# Fitting a minibinder to a strand edge and helix of acylphosphatase

How does a small protein grip a surface where backbone groups need hydrogen-bond partners and greasy side chains lie among charged ones? This site on a bacterial acylphosphatase poses that problem, with the edge of a β-sheet running beside a helix.

Target sequence: MAEPISMRVSVSGKVQGVFYRVTVQDWAQELGVKGWVRNEPDGSVTALLQHQHKPVLDEMLRRMWQGPPKAVVLTLHSEQLEAQLQYDEFSVLR

Starting minibinder, 91 residues: MRTETIKTEHFNIELEVRRERFPGSDREPYKVEIRFIEKPGKPRAYLKSSIFAPSEAAAFAAAREKAEKIAAAAQDPRRMAELRRAARRLQ

Co-folded model of the target and the binder:
């Protein structure tokens, strides 16, 4: 069984207080992506995304770059991670 | 396509920037890929990170900041081993 691909994503800009995290969760549920998303103290948003297929993760990145209507994404940084815990769902964390 | 190389005592870090096609997006970003190369003359990518930004200048600025952090972390042998494992998985 192949291990899923895990990516850490950090998003900077006007991304807190604009429904970014719940929108990312909705997209993840639609696409079958597992992991989590949270606000960071510096105003950025961080997510961990897991899926077996890289094109699905690429689509998540495209959506996260666009963001919800009130968000203004200035940078999006992605990095593939070595082996991580496998997640059963996509959670919004505090 | 534009490239830059940051040389350190033990590593080269390559930055490669291009326009990224995001179908359906109003804002096609500039994508910079960061590759960490341990040996001059026999380059191998050890880490691949991607940064998306609204301009070429912003993409390079973010990438240089990240590359400096990676170069500093690579001075620690345990952190270097982590970078090598991550790069092998990303290839």
């Amino acid at each position: 069984m192949a291990e899923p691909i895990s990516m850490r994503v950090s998003v900077s800009g006007k991304v807190q207080g604009v429904f970014y995290r719940v929108t990312v969760q909705d997209w993840a549920q639609e696409l079958g992506v597992k992991g989590w998303v949270r606000n960071e103290p510096d105003g950025s948003v961080t997510a961990l995304l897991q899926h077996q297929h890289k094109p699905v993760l690429d689509e998540m990145l495209r959506r996260m770059w666009q963001g919800p209507p009130k968000a203004v994404v200035l940078t999006l940084h992605s990095e593939q991670l070595e082996a991580q815990l496998q997640y059963d769902e996509f959670s919004v964390l505090r | 396509m534009r490239t830059e190389t940051i040389k350190t005592e033990h590593f080269n870090i390559e930055l490669e920037v291009r326009r990224e096609r995001f179908p359906g997006s109003d804002r096609e970003p500039y994508k910079v890929e960061i590759r960490f190369i341990e040996k001059p003359g026999k380059p191998r990518a050890y880490l691949k990170s991607s940064i998306f930004a609204p301009s070429e200048a912003a993409a390079f600025a973010a990438a240089r900041e990240k590359a400096e952090k990676i170069a500093a972390a690579a001075q620690d042998p345990r952190r270097m081993a982590e970078l090598r494992r991550a790069a092998r998985r990303l290839q």

The binder's fourth strand pairs with target Leu76 and Ser78, while a binder loop, Phe22 to Pro29, gathers around target Trp65. All structures here are modelled, and every effect on binding is a computed judgment of the interface rather than a measurement.

Each candidate adds mutations to the template, the best binder so far. Residues belong to the binder unless marked as the target's.

## The pairing strand and its neighboring loop

Loop residue Pro29 rests on target Trp65, and strand residue Ser49 grazes target His77, Ser78 and Glu79. What does Pro29→Tyr/Ser49→Thr do?

The candidate scores far below the template, and no reliable complex is predicted. Proline restricts its own backbone, so replacing it may loosen the loop, although the threonine could share the blame.

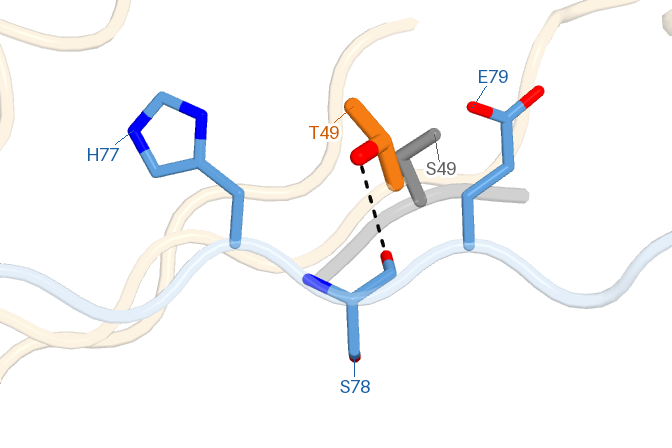
Ser49→Thr is shown beside target His77, Ser78 and Glu79, with the old side chain gray, the new one orange and target residues blue. Dashes in these pictures mark polar contacts in a single prediction; the discussion ignores those that don't recur across predictions.

Strand residue Phe52 lies against target Trp65 and Leu76, pairing backbones with the latter, while Phe60 in the first helix has no lasting target contact. How does Phe52→Leu/Phe60→Leu fare?

It scores above the template and takes its place. Leu52 keeps the same contacts, and Leu60 stays off the target. Leucine may fit this hydrophobic patch more comfortably, but the contacts do not reveal which mutation helps.

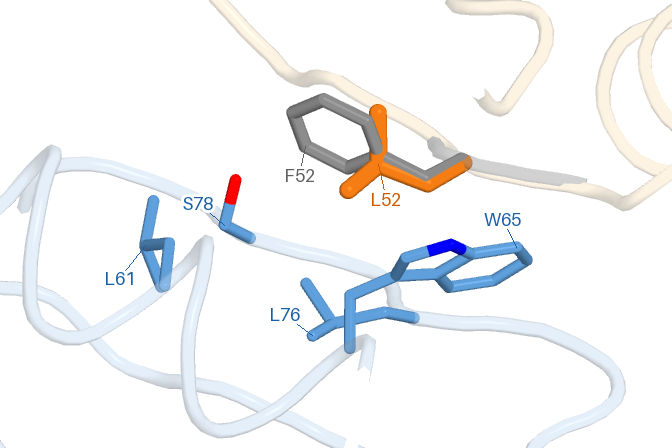
Phe52→Leu appears among target Leu61, Trp65, Leu76 and Ser78.

Next door on the strand, Ile51 leans on target His77. What follows from Pro29→Ile/Ile51→Gln, which also replaces the proline against target Trp65?

This pair scores far below the template, with no dependable placement on the target. Glutamine is more polar than isoleucine and less inclined to form a strand, but losing proline is an equally plausible cause.

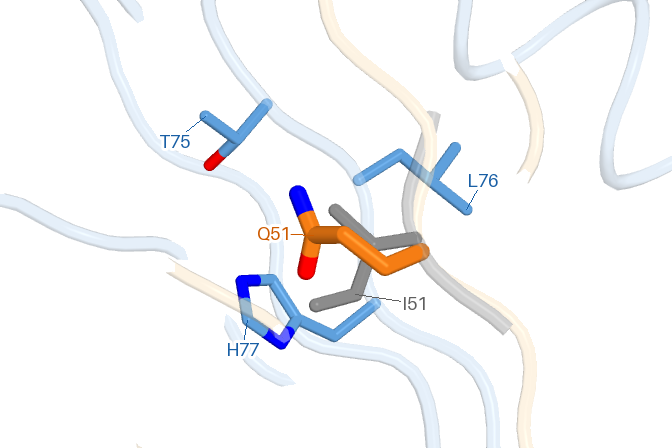
Ile51→Gln is drawn with target Thr75, Leu76 and His77.

Phe22 covers target Arg62 and Trp65, Pro29 and Leu52 also meet that tryptophan, and Ser50 pairs backbones with target Ser78. Where does Phe22→His/Pro29→Leu/Ser50→Met/Leu52→Tyr land?

It lands far below the template, and the binder's position becomes uncertain. Three nonpolar neighbors of the tryptophan change together, which probably disturbs the fit around its ring.

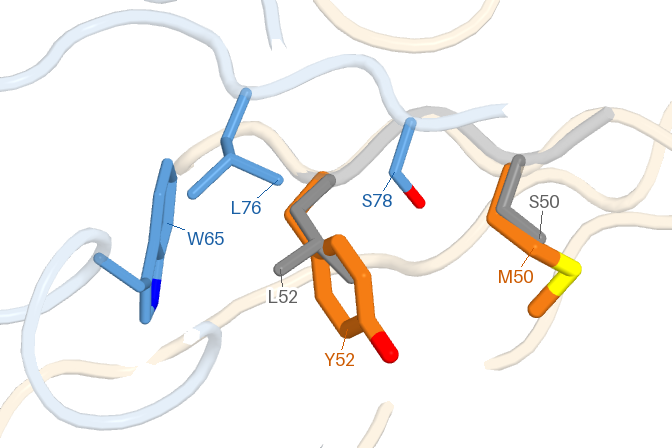
Leu52→Tyr and Ser50→Met are shown with target Trp65, Leu76 and Ser78.

Ile51 contacts target His77, and Pro54, just beyond the strand, brushes target Trp65 and Leu74. What comes of Ile51→Trp/Pro54→Trp?

The candidate scores below the template. Trp51 still meets target His77, and Trp54 presses on target Trp65 and Leu74 while hydrogen-bonding to the backbone of target Val73. Lys48 also gains a backbone bond to target Gln80. However, Ser25 and Arg27 lose their hydrogen bonds to target Gln66 and Trp65, respectively, suggesting that the added bulk displaces the loop.

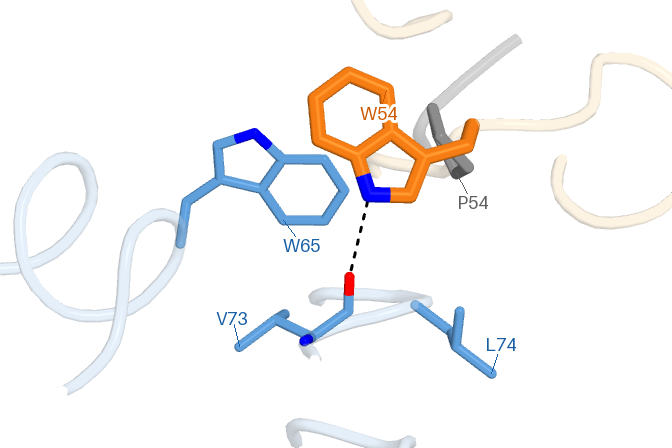
Pro54→Trp appears beside target Trp65, Val73 and Leu74.

Strand residue Ala53 only skims target Trp65 and Leu74. What if it changes along with the isoleucine on target His77, in Ile51→Phe/Ala53→Ile?

The result is far below the template, without a convincing bound arrangement. Position 53 may have little room for a branched side chain, though the new ring at 51 could also interfere.

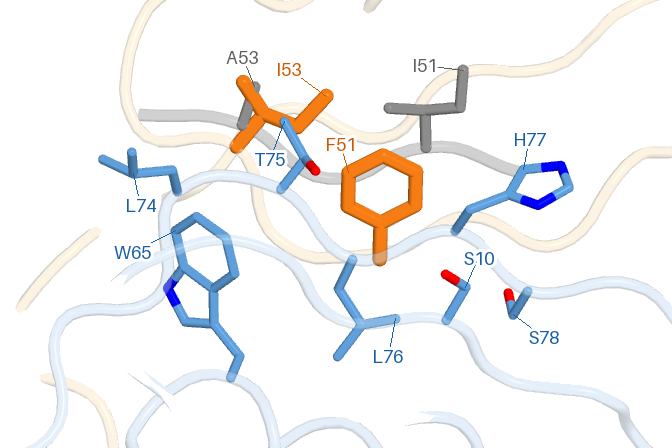
Ile51→Phe/Ala53→Ile is laid onto the template's pose near target Trp65, Leu74, Leu76 and His77.

## The loop, the strand and the second helix

Loop residue Arg27 lies along target Trp65 and hydrogen-bonds to the backbones of that residue and target Val73. In the second helix, Arg89 forms a salt bridge with target Glu82. How does Arg27→Tyr/Arg89→Asn compare?

It scores far below the template and yields no trustworthy complex. Neither replacement offers arginine's combination of flexible reach and positive charge, so either loss could matter.

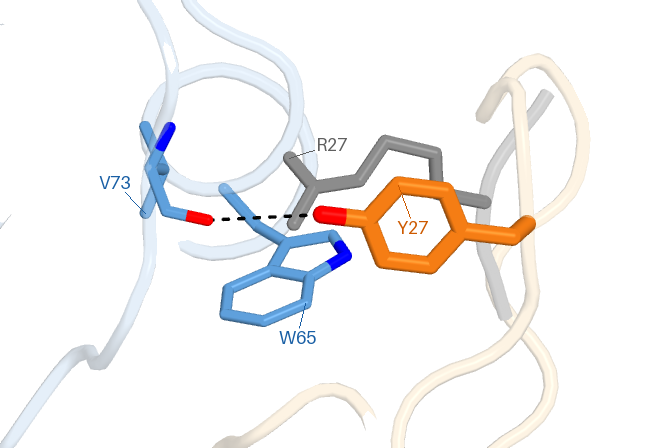
Arg27→Tyr is drawn with target Trp65 and Val73.

On the pairing strand, Lys48 grazes target Glu79 and Gln80, and Ser50 bonds to target Ser78. Glu16 in the second strand and Leu90 in the second helix currently make no steady target contact. What does Glu16→Thr/Lys48→Val/Ser50→Glu/Leu90→Ala bring?

This candidate scores above the template, and all four mutations carry forward. Val48 adds a backbone hydrogen bond with target Gln80, against which Ala86 and Ala90 now settle. Ser49 bonds to the backbone of target Ser78, and Arg85 forms a salt bridge with target Glu82. Glu50 keeps its backbone pairing despite sitting near the like-charged target Asp58, while Thr16 stays off the interface. Valine favors strands and may help extend the pairing, but its contribution is not isolated.

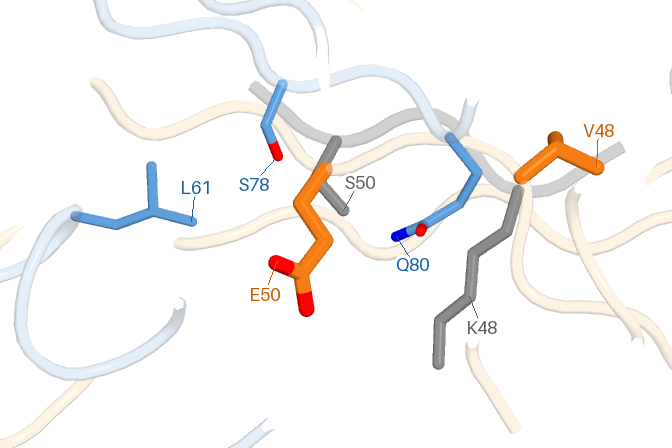
Ser50→Glu and Lys48→Val appear with target Leu61, Ser78 and Gln80.

Pro29 still rests on target Trp65, and Ala87 in the second helix just reaches target Gln80. What is the effect of Pro29→Phe/Ala87→Phe?

The score falls far below the template's. Phe29 still contacts the tryptophan, and Phe87 finds no steady partner. Arg27 trades one hydrogen bond to target Trp65 for another, while Pro23 and Ser25 lose theirs to target Arg62 and Gln66. This fits the idea that proline shapes the loop as well as supplying nonpolar surface.

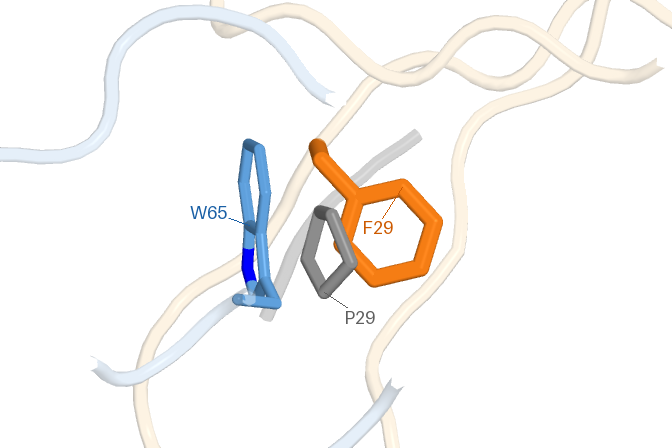
Pro29→Phe is shown against target Trp65.

With Phe22 on target Arg62 and Trp65, and Val48 paired with target Gln80, how does Phe22→Leu/Val48→Ser turn out?

It scores below the template. Leu22 keeps both partners, but Ser48 loses the pairing and merely brushes target Glu79. Pro23 and Ser49 also lose hydrogen bonds to the target, though Arg27 gains one. Serine may let the strand fray, and the smaller leucine may support the loop less well.

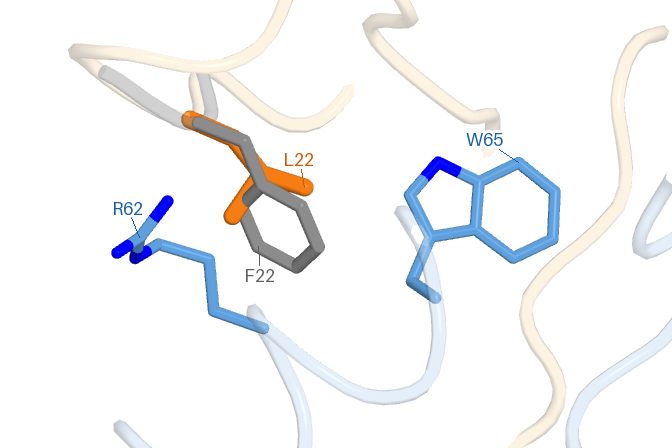
Phe22→Leu is drawn beside target Arg62 and Trp65.

Ala53 lightly touches target Trp65 and Leu74, while Arg89 now bonds to the backbone of target Glu3 and lies against target Pro4 and Ile5. What about Ala53→Phe/Arg89→Asn?

The pair comes in far below the template, with no well-defined complex. Crowding at 53 or lost reach at 89 could each explain it.

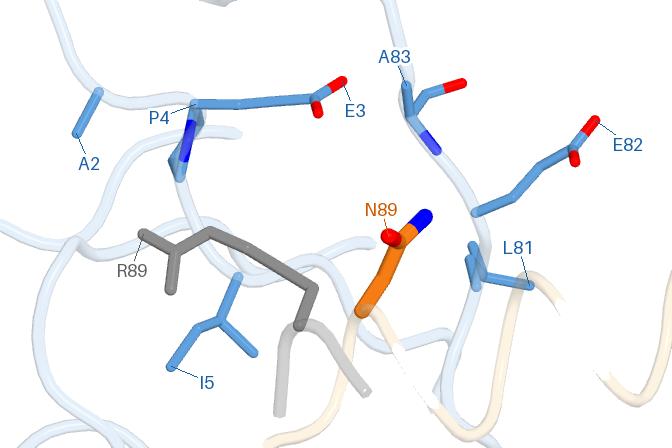
Arg89→Asn is laid onto the template's pose near target Glu3, Pro4, Ile5 and Glu82.

Pro29 and Leu52 both contact target Trp65, Ser49 hydrogen-bonds to target His77 and Ser78, and Ala90 meets target Gln80. Where does Pro29→His/Ser49→Asp/Leu52→Ala/Ala90→Leu stand?

It scores far below the template, and the binder cannot be placed reliably. Reduced hydrophobic cover for the tryptophan is one likely cost, and a new negative charge near target Glu79 may be another.

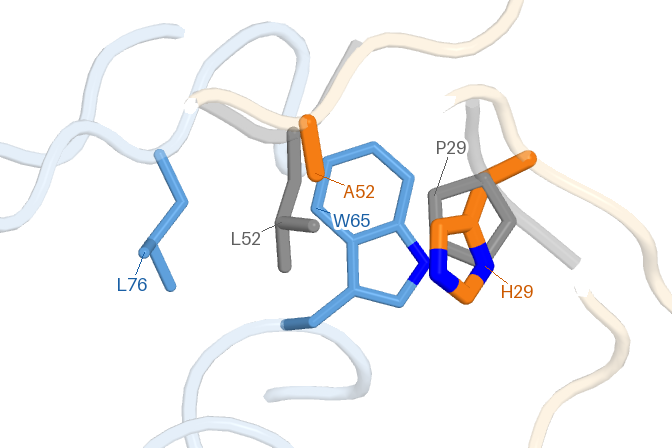
Leu52→Ala and Pro29→His are laid onto the template's pose beside target Trp65 and Leu76.

## The second helix and the surrounding scaffold

In the second helix, Arg79 forms a salt bridge with target Glu79, and Ala90 sits against target Gln80. What happens with Arg79→Tyr/Ala90→Leu?

Scoring above the template, this candidate replaces it. Tyr79 makes no lasting target contact, whereas Leu90 reaches target Ile5, Lys54 and Gln80. Glu50 also gains a salt bridge with target Lys54. The added packing may help, but so may an effect of tyrosine within the binder.

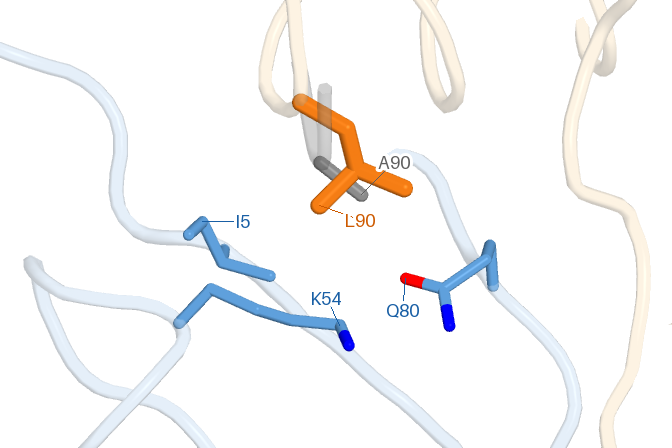
Ala90→Leu appears among target Ile5, Lys54 and Gln80.

Neither Phe36 in the third strand nor Pro40 in the following loop steadily touches the target. How does Phe36→Leu/Pro40→Arg score?

It comes out about level with the template, which stays. Both new residues remain off the interface, probably explaining the lack of change.

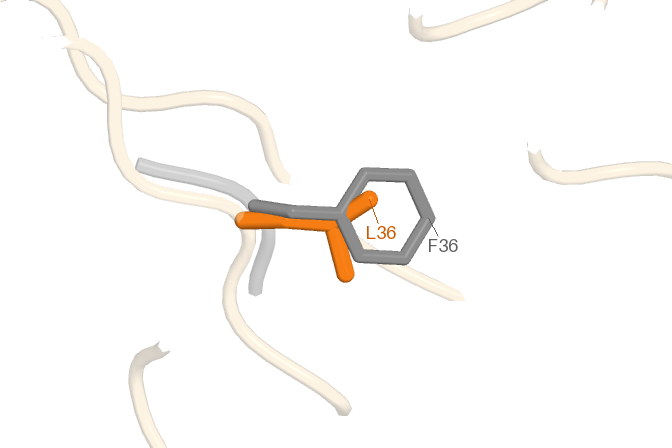
Phe36→Leu is shown with no target residue near enough to draw.

Arg2 in the first strand has no steady target partner, while Leu90 spans target Ile5, Lys54 and Gln80. What does Arg2→Lys/Leu90→Ala do?

It scores about the same, and the template is kept. Lys2 stays clear of the target, Ala90 retains only target Gln80, and Glu50 loses its salt bridge. Those extra contacts therefore seem dispensable, a warning against crediting Leu90 alone for the earlier gain.

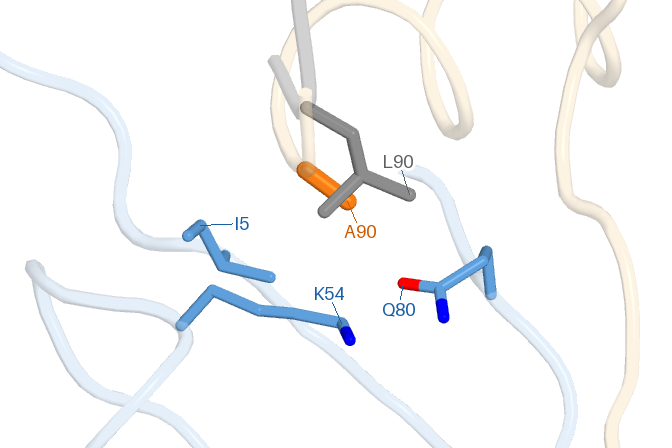
Leu90→Ala is drawn with target Ile5, Lys54 and Gln80.

On the pairing strand, Leu47 grazes target Gln80, and Ala53 skims target Trp65 and Leu74. The binder's own Glu82 brushes target Glu82, which forms a salt bridge with Arg85. What results from Leu47→Phe/Ala53→Leu/Glu82→Asp/Arg85→Ser?

The candidate scores far below the template and docks differently. Phe47 now meets target Leu74, Asp82 forms a salt bridge with target Lys14, and Leu53 and Ser85 have no steady partners. Bulk at 53 or the lost Arg85 bridge may disfavor the original arrangement.

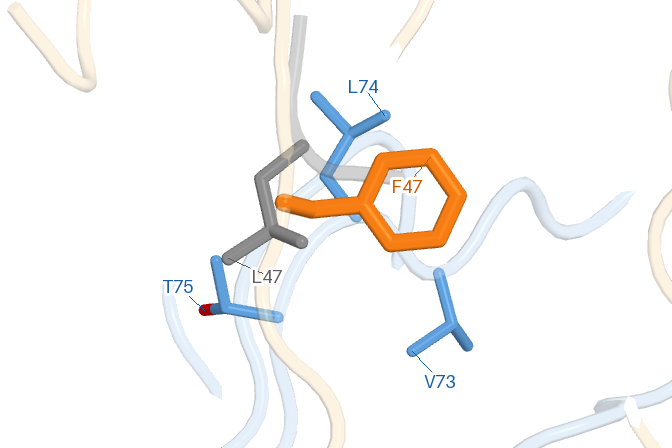
Leu47→Phe appears near target Val73, Leu74 and Thr75, with the old binder laid onto the new pose.

## The whole interface

The best design carries Glu16→Thr/Lys48→Val/Ser50→Glu/Phe52→Leu/Phe60→Leu/Arg79→Tyr, with position 90 back at leucine. It scores far above the starting design, and its interface is confidently predicted.

Final sequence: MRTETIKTEHFNIELTVRRERFPGSDREPYKVEIRFIEKPGKPRAYLVSEILAPSEAAALAAAREKAEKIAAAAQDPRYMAELRRAARRLQ

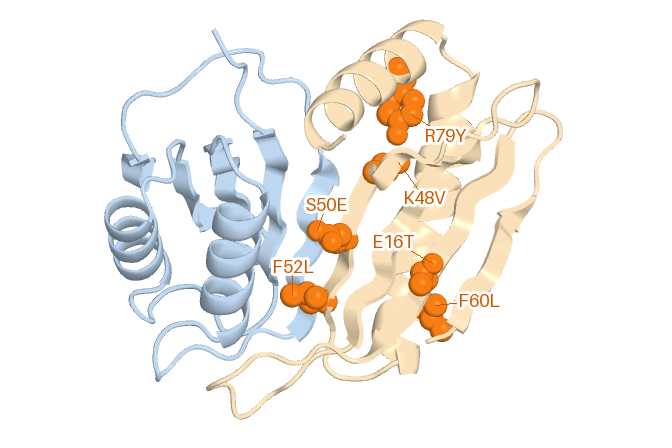
The final complex shows the target in pale blue and the binder in pale orange, with side chains that differ from the start as orange spheres.

The predictions favor a binder strand whose backbone pairs with target Gln80, Ser78 and Leu76 through positions 48, 50 and 52. Strand-forming valine suits 48, isoleucine suits 51 against target His77, and leucine suits the hydrophobic contact at 52. Small, neutral Ser49 supplies further hydrogen bonds.

Around target Trp65, they favor aromatic Phe22, rigid Pro29 and the hydrogen bonds of Ser25 and Arg27. Long, positive side chains at 66, 85 and 89 complement target Glu79, Glu82 and Glu3, while position 90 accepts alanine or leucine.

The predictions argue against replacing Pro29, enlarging Ala53, putting aromatic or polar residues at 51, or removing the arginines at 27, 85 and 89. These mutations always come with others, so each warning is an inference. Overall, preserving the loop and the strand pairing appears to matter more for predicted binding than adding bulk.